Engineer: The target is a beta-lactamase-related domain-containing protein from Burkholderiaceae, possibly just one domain of it: MKKRRISPEEFISKVNAELPRMPGYVHGMCVFLYPDGVDAAYASGYDVHPKSALTRGVVGYAASQVLFYFDVNPQISRVP

The starting antibody Fv is: VH: EVQLVQSGPELKKPGASVKVSCKASGYKLTLYGMNWVRQAPGQGLEWMGWIQTYTGEPTYADDFKGRFVFSLDTSVSTAYLQISSLKAEDTAVYYCERIMGRHNWGQGTLVTVSS VL: DIQVTQSPSSLSASVGDRVTITCITSTDIETNVNWYQQKPGKVPKLLISGTSNLEPGVPSRFSGSGSGTDFTLTISSLQPEDVATYYCLQNYGDTSTFGQGTKVEIK

This is the structural model for those sequences.
Amino acid sequence: MKKRRISPEEFISKVNAELPRMPGYVHGMCVFLYPDGVDAAYASGYDVHPKSALTRGVVGYAASQVLFYFDVNPQISRVP
Amino acid sequence: EVQLVQSGPELKKPGASVKVSCKASGYKLTLYGMNWVRQAPGQGLEWMGWIQTYTGEPTYADDFKGRFVFSLDTSVSTAYLQISSLKAEDTAVYYCERIMGRHNWGQGTLVTVSS
Amino acid sequence: DIQVTQSPSSLSASVGDRVTITCITSTDIETNVNWYQQKPGKVPKLLISGTSNLEPGVPSRFSGSGSGTDFTLTISSLQPEDVATYYCLQNYGDTSTFGQGTKVEIK
Repeated sequence: MKKRRISPEEFISKVNAELPRMPGYVHGMCVFLYPDGVDAAYASGYDVHPKSALTRGVVGYAASQVLFYFDVNPQISRVP
Repeated sequence: EVQLVQSGPELKKPGASVKVSCKASGYKLTLYGMNWVRQAPGQGLEWMGWIQTYTGEPTYADDFKGRFVFSLDTSVSTAYLQISSLKAEDTAVYYCERIMGRHNWGQGTLVTVSS
Repeated sequence: DIQVTQSPSSLSASVGDRVTITCITSTDIETNVNWYQQKPGKVPKLLISGTSNLEPGVPSRFSGSGSGTDFTLTISSLQPEDVATYYCLQNYGDTSTFGQGTKVEIK
């Protein structure tokens, strides 16, 4: 199965669009290119807001939904 | 540098309409959602709702269901708040706020409604 | 929508004092509270997210605590630059609600 390629910016957009549908979502949960305010070309990864185990879990569901259908190029990971 | 620049102040009569713009620069508008917040003169903050900027789907607080409409024009990187059937009680500063970002409030737009 | 009651509505304290601001919500919202600071004539600024997570650049004298329905913002040693109105925001579910605000002044 050939997955469509998307940019890191498109990945952020799609994950943030999926988040409201995920179990445990509360308003204001999001992913962002890390460090905040950086161009995608210089992002070291993405992070979650607010920083909590709950947010990371909910984001995990949303990110998995997007990654099932899309490959992100260049590769981007959640920062530790 | 990320900026949210809002349209200028508006003076309106009751019953008119207004459309406040919030132009995003320094990032792609569709990355992050946009809150709308108002503050009447001398009063506290009121959360009005938000718009998912990738899908265009708005969510409104109970008190703002009806006359208030959030919208987007992604071709000009701009979010909009439209208020119809203006009332004197709508006199306030209206802010856009990007959901993610500690420095990403618009400067505010004063809407004054007087007869 | 969830109701949020903030107390006190105003307070006056001396430099160096410990200041405590409280928010009470109408229902259990777990830890879903943000705190904002608005200095006179300025746009609001996020200080704390998720009850206790200090935003980058916010002085360590600010802290947040609580869970369920009772939440607290604490300024451990009030400074002149902390003169502002402080707001809590509940983030539970698909909508948010600001508290009424607490105006903090120096004696």

Where do they meet?

Analyst: Heavy-chain CDR-H1 and CDR-H2 lie along a target helix, from Glu9 to Pro20. Both chains meet the target loop around His27, while CDR-H3 reaches target strand residues Cys30, Phe32 and His49, plus Asp36 in a loop. Numbering is sequential along each chain. All structures and outcomes here are computed, not measured.

Engineer: The first round is light-chain p.Ser49Asn. What happens?

Analyst: Predicted affinity is about the same, so the start remains the current lead. This framework serine only grazes target His49 and Pro50. The longer asparagine rests against Pro50, apparently too little to matter.

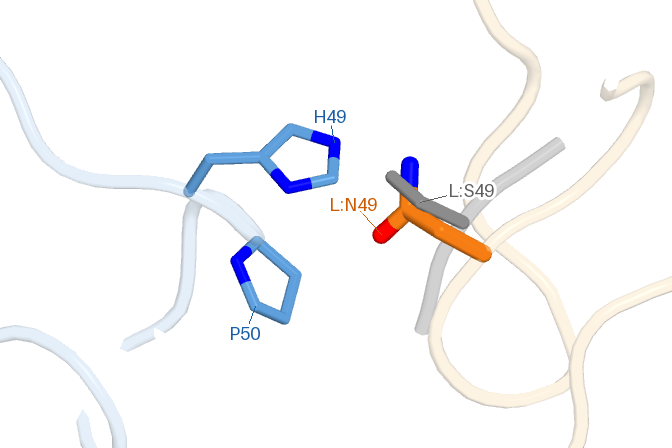
Light-chain p.Ser49Asn near target His49 and Pro50, with the old side chain gray, the new one orange and target residues blue. Only one of the repeated predictions is pictured each time, with dashes for its possible hydrogen bonds; only those that persist from model to model count as bonds in the text.

Engineer: What about heavy-chain p.Met100Phe?

Analyst: It is predicted to improve binding and becomes the current lead. The CDR-H3 methionine packs against target Cys30, Phe32 and His49. Phenylalanine keeps those neighbors and also reaches Asp36, so its broad ring may cover this partly aromatic surface more fully.

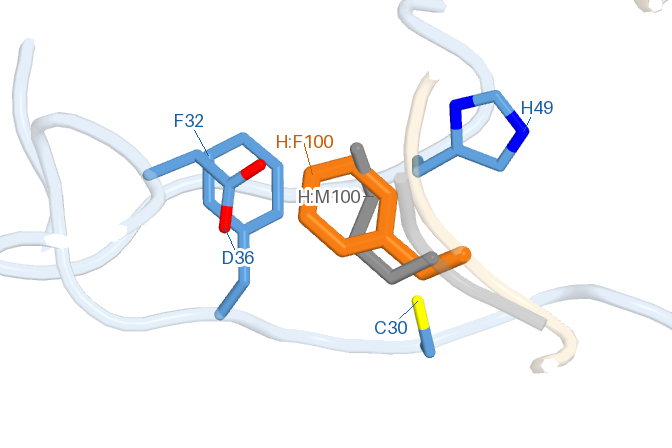
Heavy-chain p.Met100Phe with target Cys30, Phe32, Asp36 and His49.

Engineer: With Phe100 in place, how does heavy-chain p.Gln52Asn fare?

Analyst: It ranks far worse. The CDR-H2 glutamine hydrogen-bonds to the backbone of target Asn16 and lies against Ala17. With asparagine, the complex has no reliable pose. The amide is the same but sits on a shorter side chain, which probably leaves the helix backbone out of reach.

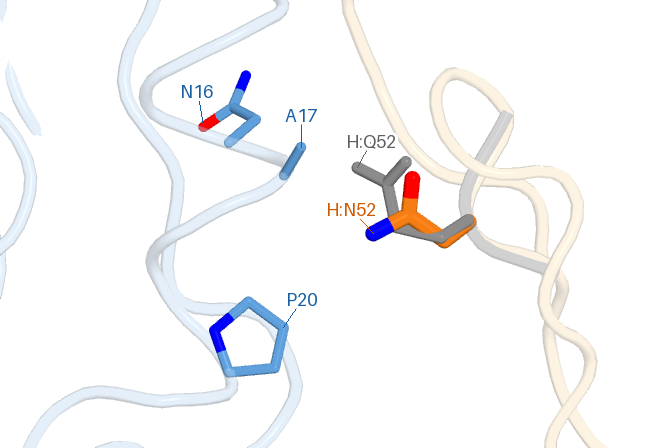
Heavy-chain p.Gln52Asn with target Asn16, Ala17 and Pro20.

Engineer: And the combination, heavy-chain p.Gln52Asn/p.His103Arg?

Analyst: That scores far below the current lead. Heavy-chain Asn52 merely brushes target Ala17 and Pro20, and the bond to Asn16 is gone. Heavy-chain Thr30 also loses its bond to target Ser13, and heavy-chain Tyr54 lets go of target Glu10. Neither histidine nor arginine at CDR-H3 position 103 makes a lasting contact here. The asparagine alone was enough for a large drop, and arginine does not rescue it.

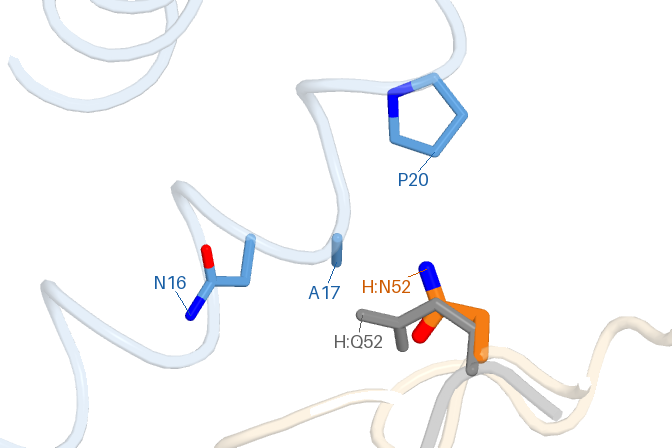
Heavy-chain p.Gln52Asn, from the paired swap, with target Asn16, Ala17 and Pro20.

Engineer: What does light-chain p.Asn91Glu do?

Analyst: It is expected to be a much weaker binder. The CDR-L3 asparagine sits lightly beside target Val26 and His27, and the glutamate variant cannot be placed with confidence. So faint a contact hardly explains the loss, though a longer, charged side chain may be hard to accommodate beside that loop.

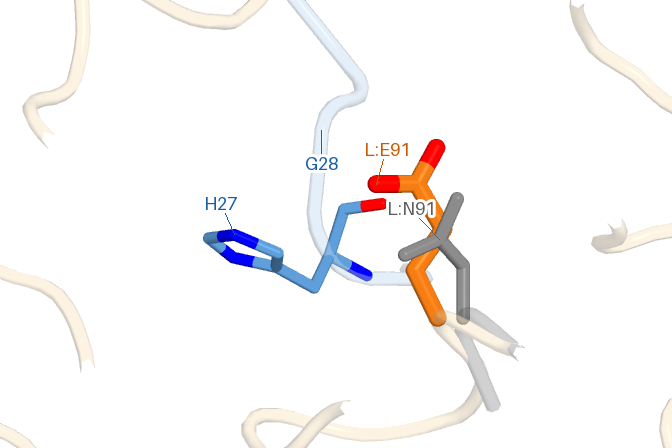
Light-chain p.Asn91Glu, laid onto the earlier design's pose, with target His27 and Gly28.

Engineer: Next is heavy-chain p.Phe100Asn with light-chain p.Thr95Pro.

Analyst: Predicted affinity is higher, and the pair is carried forward as the current lead. Heavy-chain position 100 trades the ring's packing for a hydrogen bond from asparagine to target Asp36. In CDR-L3, Thr95 only skims target His27, and proline has no steady contact.

Elsewhere, heavy-chain Arg102 now packs against target Asp36, and light-chain Ser49 and Glu55 hydrogen-bond to target His49. Meanwhile, target His27 loses its packing with heavy-chain Ile99 and its backbone bond with light-chain Gly93. The new polar contacts may outweigh the losses, but neither swap can be credited alone.

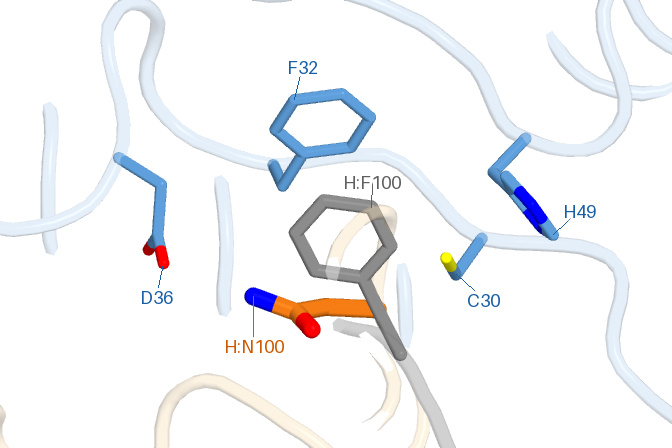
Heavy-chain p.Phe100Asn with target Cys30, Phe32, Asp36 and His49.

Engineer: How does heavy-chain p.Tyr54Asp compare with that design?

Analyst: It is predicted to impair binding severely. The CDR-H2 tyrosine lies across target Glu10, Ser13, Lys14 and Ala17, hydrogen-bonding to Glu10 and Lys14. Aspartate yields no dependable pose. It lacks the ring's reach and surface, and its charge may repel Glu10.

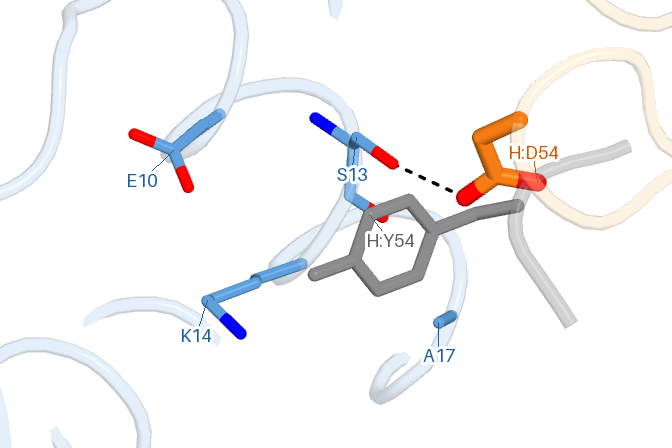
Heavy-chain p.Tyr54Asp with target Glu10, Ser13, Lys14 and Ala17.

Engineer: And light-chain p.Ser49Gln?

Analyst: It ranks far worse. In the current lead, this serine hydrogen-bonds to target His49, and with glutamine the placement of the antibody becomes uncertain. Glutamine may be too long for the space. Asparagine was tolerated here, but in a design that had not yet formed this bond.

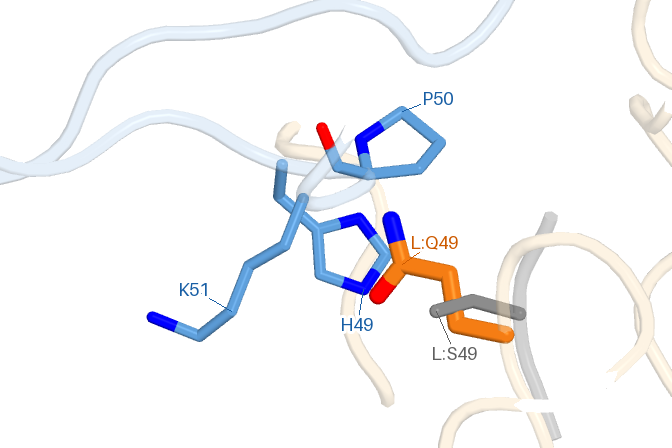
Light-chain p.Ser49Gln, laid onto the earlier design's pose, with target His49, Pro50 and Lys51.

Engineer: What comes of heavy-chain p.Tyr32Met?

Analyst: Predicted affinity is much lower. The CDR-H1 tyrosine packs against target Ile12 and Phe32 and hydrogen-bonds to the backbone of Leu33. Methionine lies against target Cys30 instead. Heavy-chain Ile99 gains packing with target His27 and Cys30, and light-chain Asn91 bonds to the His27 backbone. These gains apparently cannot replace a ring and hydroxyl that link the helix and strand.

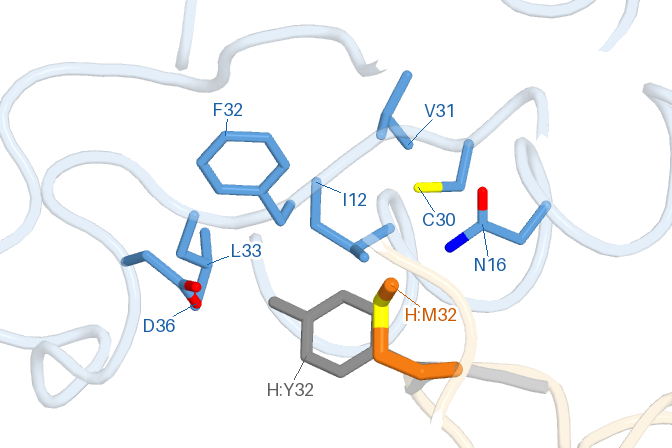
Heavy-chain p.Tyr32Met with target Ile12, Cys30, Phe32 and Leu33.

Engineer: Where does heavy-chain p.Arg98Asn land?

Analyst: It scores about level with the current lead, which is kept. The CDR-H3 arginine forms a salt bridge with target Asp36, whereas asparagine makes no stable contact. Heavy-chain Asn100 loses its bond to Asp36 too. Light-chain Ser49 and Glu55 gain packing with target Pro50 and His49, respectively, which may compensate. The salt bridge seems dispensable here.

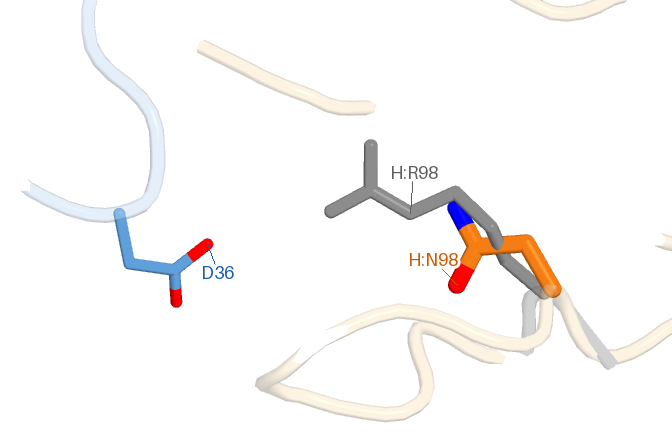
Heavy-chain p.Arg98Asn with target Asp36.

Engineer: What about heavy-chain p.Leu31Lys with light-chain p.Tyr92Asp?

Analyst: Together they are predicted to impair binding greatly. The CDR-H1 leucine packs against target Glu9 and Ile12, while its backbone bonds to Asn16. The CDR-L3 tyrosine only brushes target Val26. The variant has no trustworthy pose. Lysine could suit Glu9 yet fit poorly against hydrophobic Ile12, though the aspartate may also be responsible.

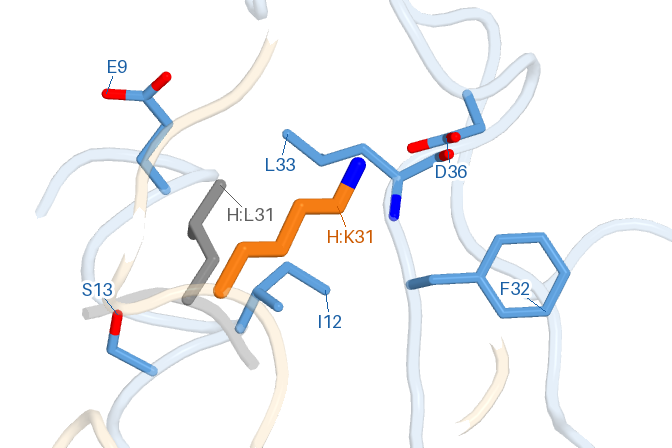
Heavy-chain p.Leu31Lys, laid onto the earlier design's pose, with target Glu9, Ile12 and Ser13.

Engineer: And heavy-chain p.Leu31Tyr with light-chain p.Tyr92Ser?

Analyst: This pair also scores far below the current lead, with no convincing pose. Neither new residue is charged, so charge cannot account for both rounds. Leucine's compact shape may fit best against target Glu9 and Ile12. However, both rounds also remove light-chain Tyr92, which could matter more than its slight contact with target Val26 suggests.

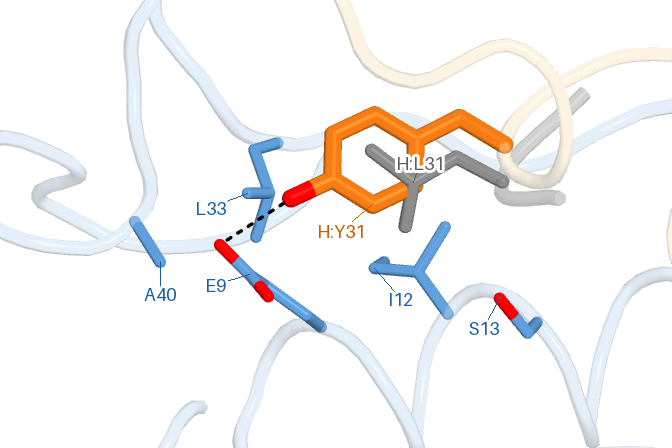
Heavy-chain p.Leu31Tyr with target Glu9, Ile12, Ser13 and Leu33.

Engineer: How does heavy-chain p.Gly101Thr/p.Arg102Lys do?

Analyst: The result is expected to be a far weaker binder. In CDR-H3, glycine just skirts target Cys30, Phe32 and His49, whereas threonine packs against Phe32 and His49 and hydrogen-bonds to Asp36. Lysine retains little of arginine's packing against Asp36. Light-chain Asn91 gains a bond to the backbone of target His27, but heavy-chain Tyr32 loses its bond to target Leu33, and heavy-chain Arg98 loses its salt bridge. Added bulk at the glycine may displace neighbors, although the two swaps cannot be separated.

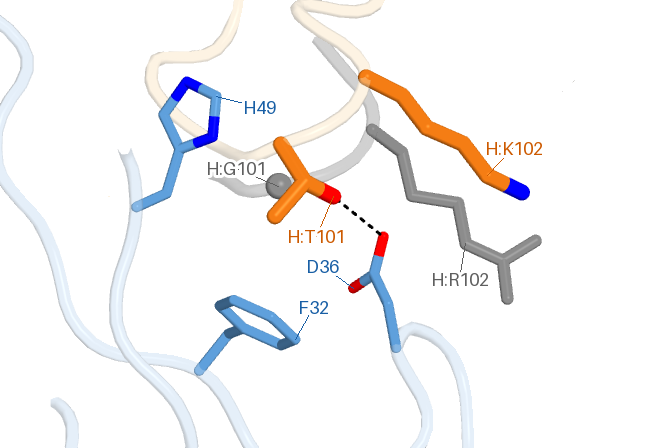
Heavy-chain p.Gly101Thr/p.Arg102Lys with target Phe32, Asp36 and His49.

Engineer: What is the effect of heavy-chain p.Thr30Arg?

Analyst: It ranks worse. Arginine keeps this CDR-H1 position's backbone bond to target Ser13 and adds a salt bridge to Glu10. Heavy-chain Lys28 also gains packing and a salt bridge with target Glu9. The contacts do not explain the decline, but they show that extra charge pairs need not raise predicted affinity.

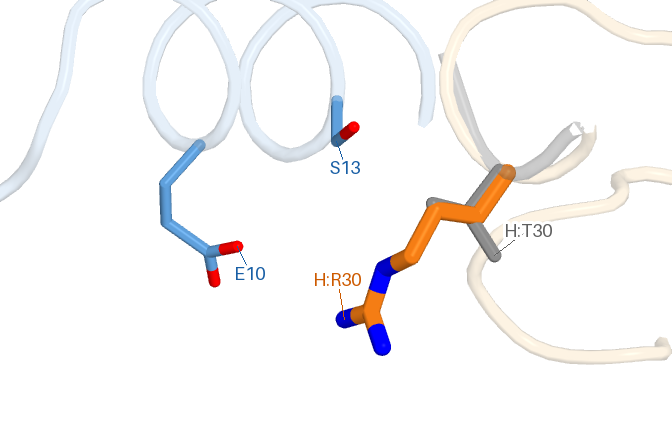
Heavy-chain p.Thr30Arg with target Glu10 and Ser13.

Engineer: And heavy-chain p.Asn35Lys?

Analyst: Predicted affinity is far lower. This CDR-H1 asparagine hydrogen-bonds to target His27, which also lies against heavy-chain Trp47 and Trp50. With lysine, no clear pose emerges. A long, positively charged side chain probably fits badly in that enclosed aromatic setting.

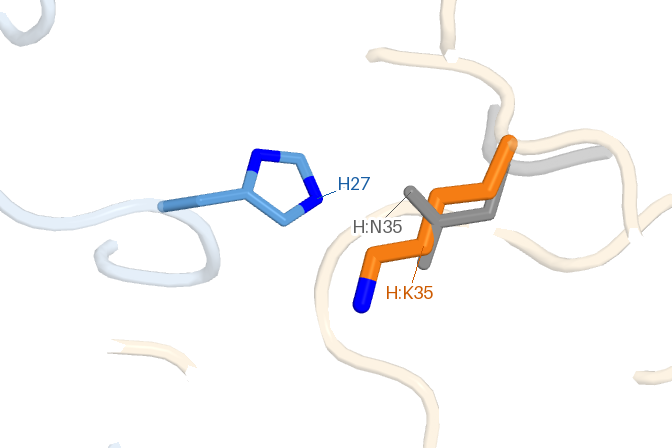
Heavy-chain p.Asn35Lys, laid onto the earlier design's pose, with target His27.

Engineer: What does heavy-chain p.Gln52Asn do on the current lead?

Analyst: It again scores far below. The glutamine still bonds to the backbone of target Asn16 and packs against Ala17, and asparagine again leaves the pose unresolved. The apparent need for glutamine's length persists despite the changes in CDR-H3 and CDR-L3.

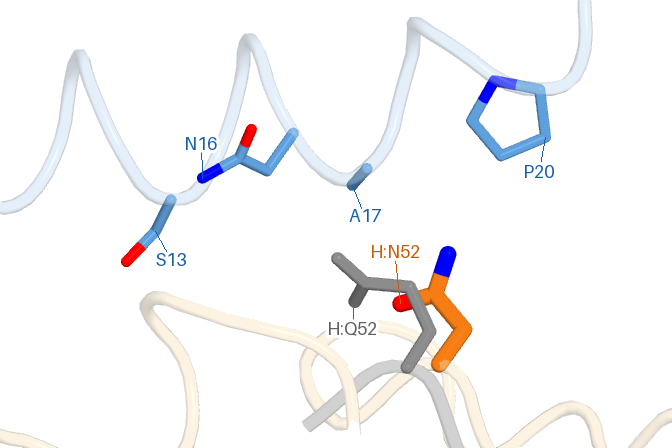
Heavy-chain p.Gln52Asn with target Ser13, Asn16, Ala17 and Pro20.

Engineer: How about heavy-chain p.Trp50Ser/p.His103Ser?

Analyst: That is predicted to impair binding sharply. The CDR-H2 tryptophan packs against target Pro20 and His27. In the current lead, heavy-chain His103 both packs against and hydrogen-bonds to target His49. The variant has no credible pose. Small serines probably leave gaps where the rings were, but the share of each is unknown.

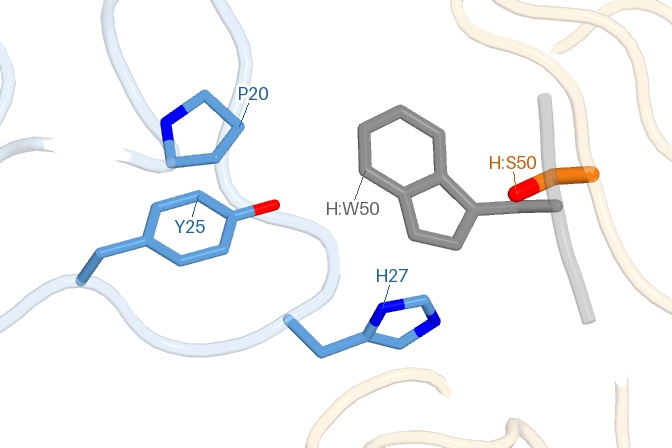
Heavy-chain p.Trp50Ser with target Pro20, Tyr25 and His27.

Engineer: Which design is best overall?

Analyst: The one from round six, which differs from the start by heavy-chain p.Met100Asn and light-chain p.Thr95Pro. It ranks far better than the start, and its predicted interface is confident. Its sequence is: VH: EVQLVQSGPELKKPGASVKVSCKASGYKLTLYGMNWVRQAPGQGLEWMGWIQTYTGEPTYADDFKGRFVFSLDTSVSTAYLQISSLKAEDTAVYYCERINGRHNWGQGTLVTVSS VL: DIQVTQSPSSLSASVGDRVTITCITSTDIETNVNWYQQKPGKVPKLLISGTSNLEPGVPSRFSGSGSGTDFTLTISSLQPEDVATYYCLQNYGDPSTFGQGTKVEIK

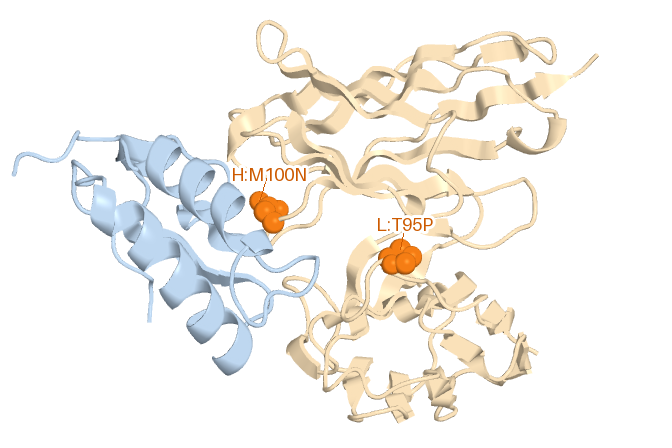
The whole final complex, with the target pale blue, the binder pale orange and the side chains that differ from the start as orange spheres.

Engineer: What does this target want from a binder?

Analyst: Along the target helix, the predictions favor heavy-chain Tyr54 for its ring and hydroxyl, and Gln52 for an amide long enough to reach the backbone. Heavy-chain Tyr32 offers the same aromatic and polar combination to target Ile12, Phe32 and Leu33. Heavy-chain Leu31 and Trp50 supply hydrophobic packing and look worth keeping, though they were only changed in pairs.

Around target His27, the predictions favor short, neutral amides at heavy-chain Asn35 and light-chain Asn91. Near target Asp36 and His49, they favor a polar network of heavy-chain Asn100, Arg102 and His103 with light-chain Ser49 and Glu55, in a design that also carries light-chain Pro95. Heavy-chain Arg98 appears more negotiable.

They disfavor shortening heavy-chain Gln52, removing the tyrosine rings on the helix, placing long charged residues beside target His27, and putting glutamine at light-chain position 49. They also argue against adding contacts for their own sake, since the variants with heavy-chain Arg30 or Thr101 gain contacts and still rank worse.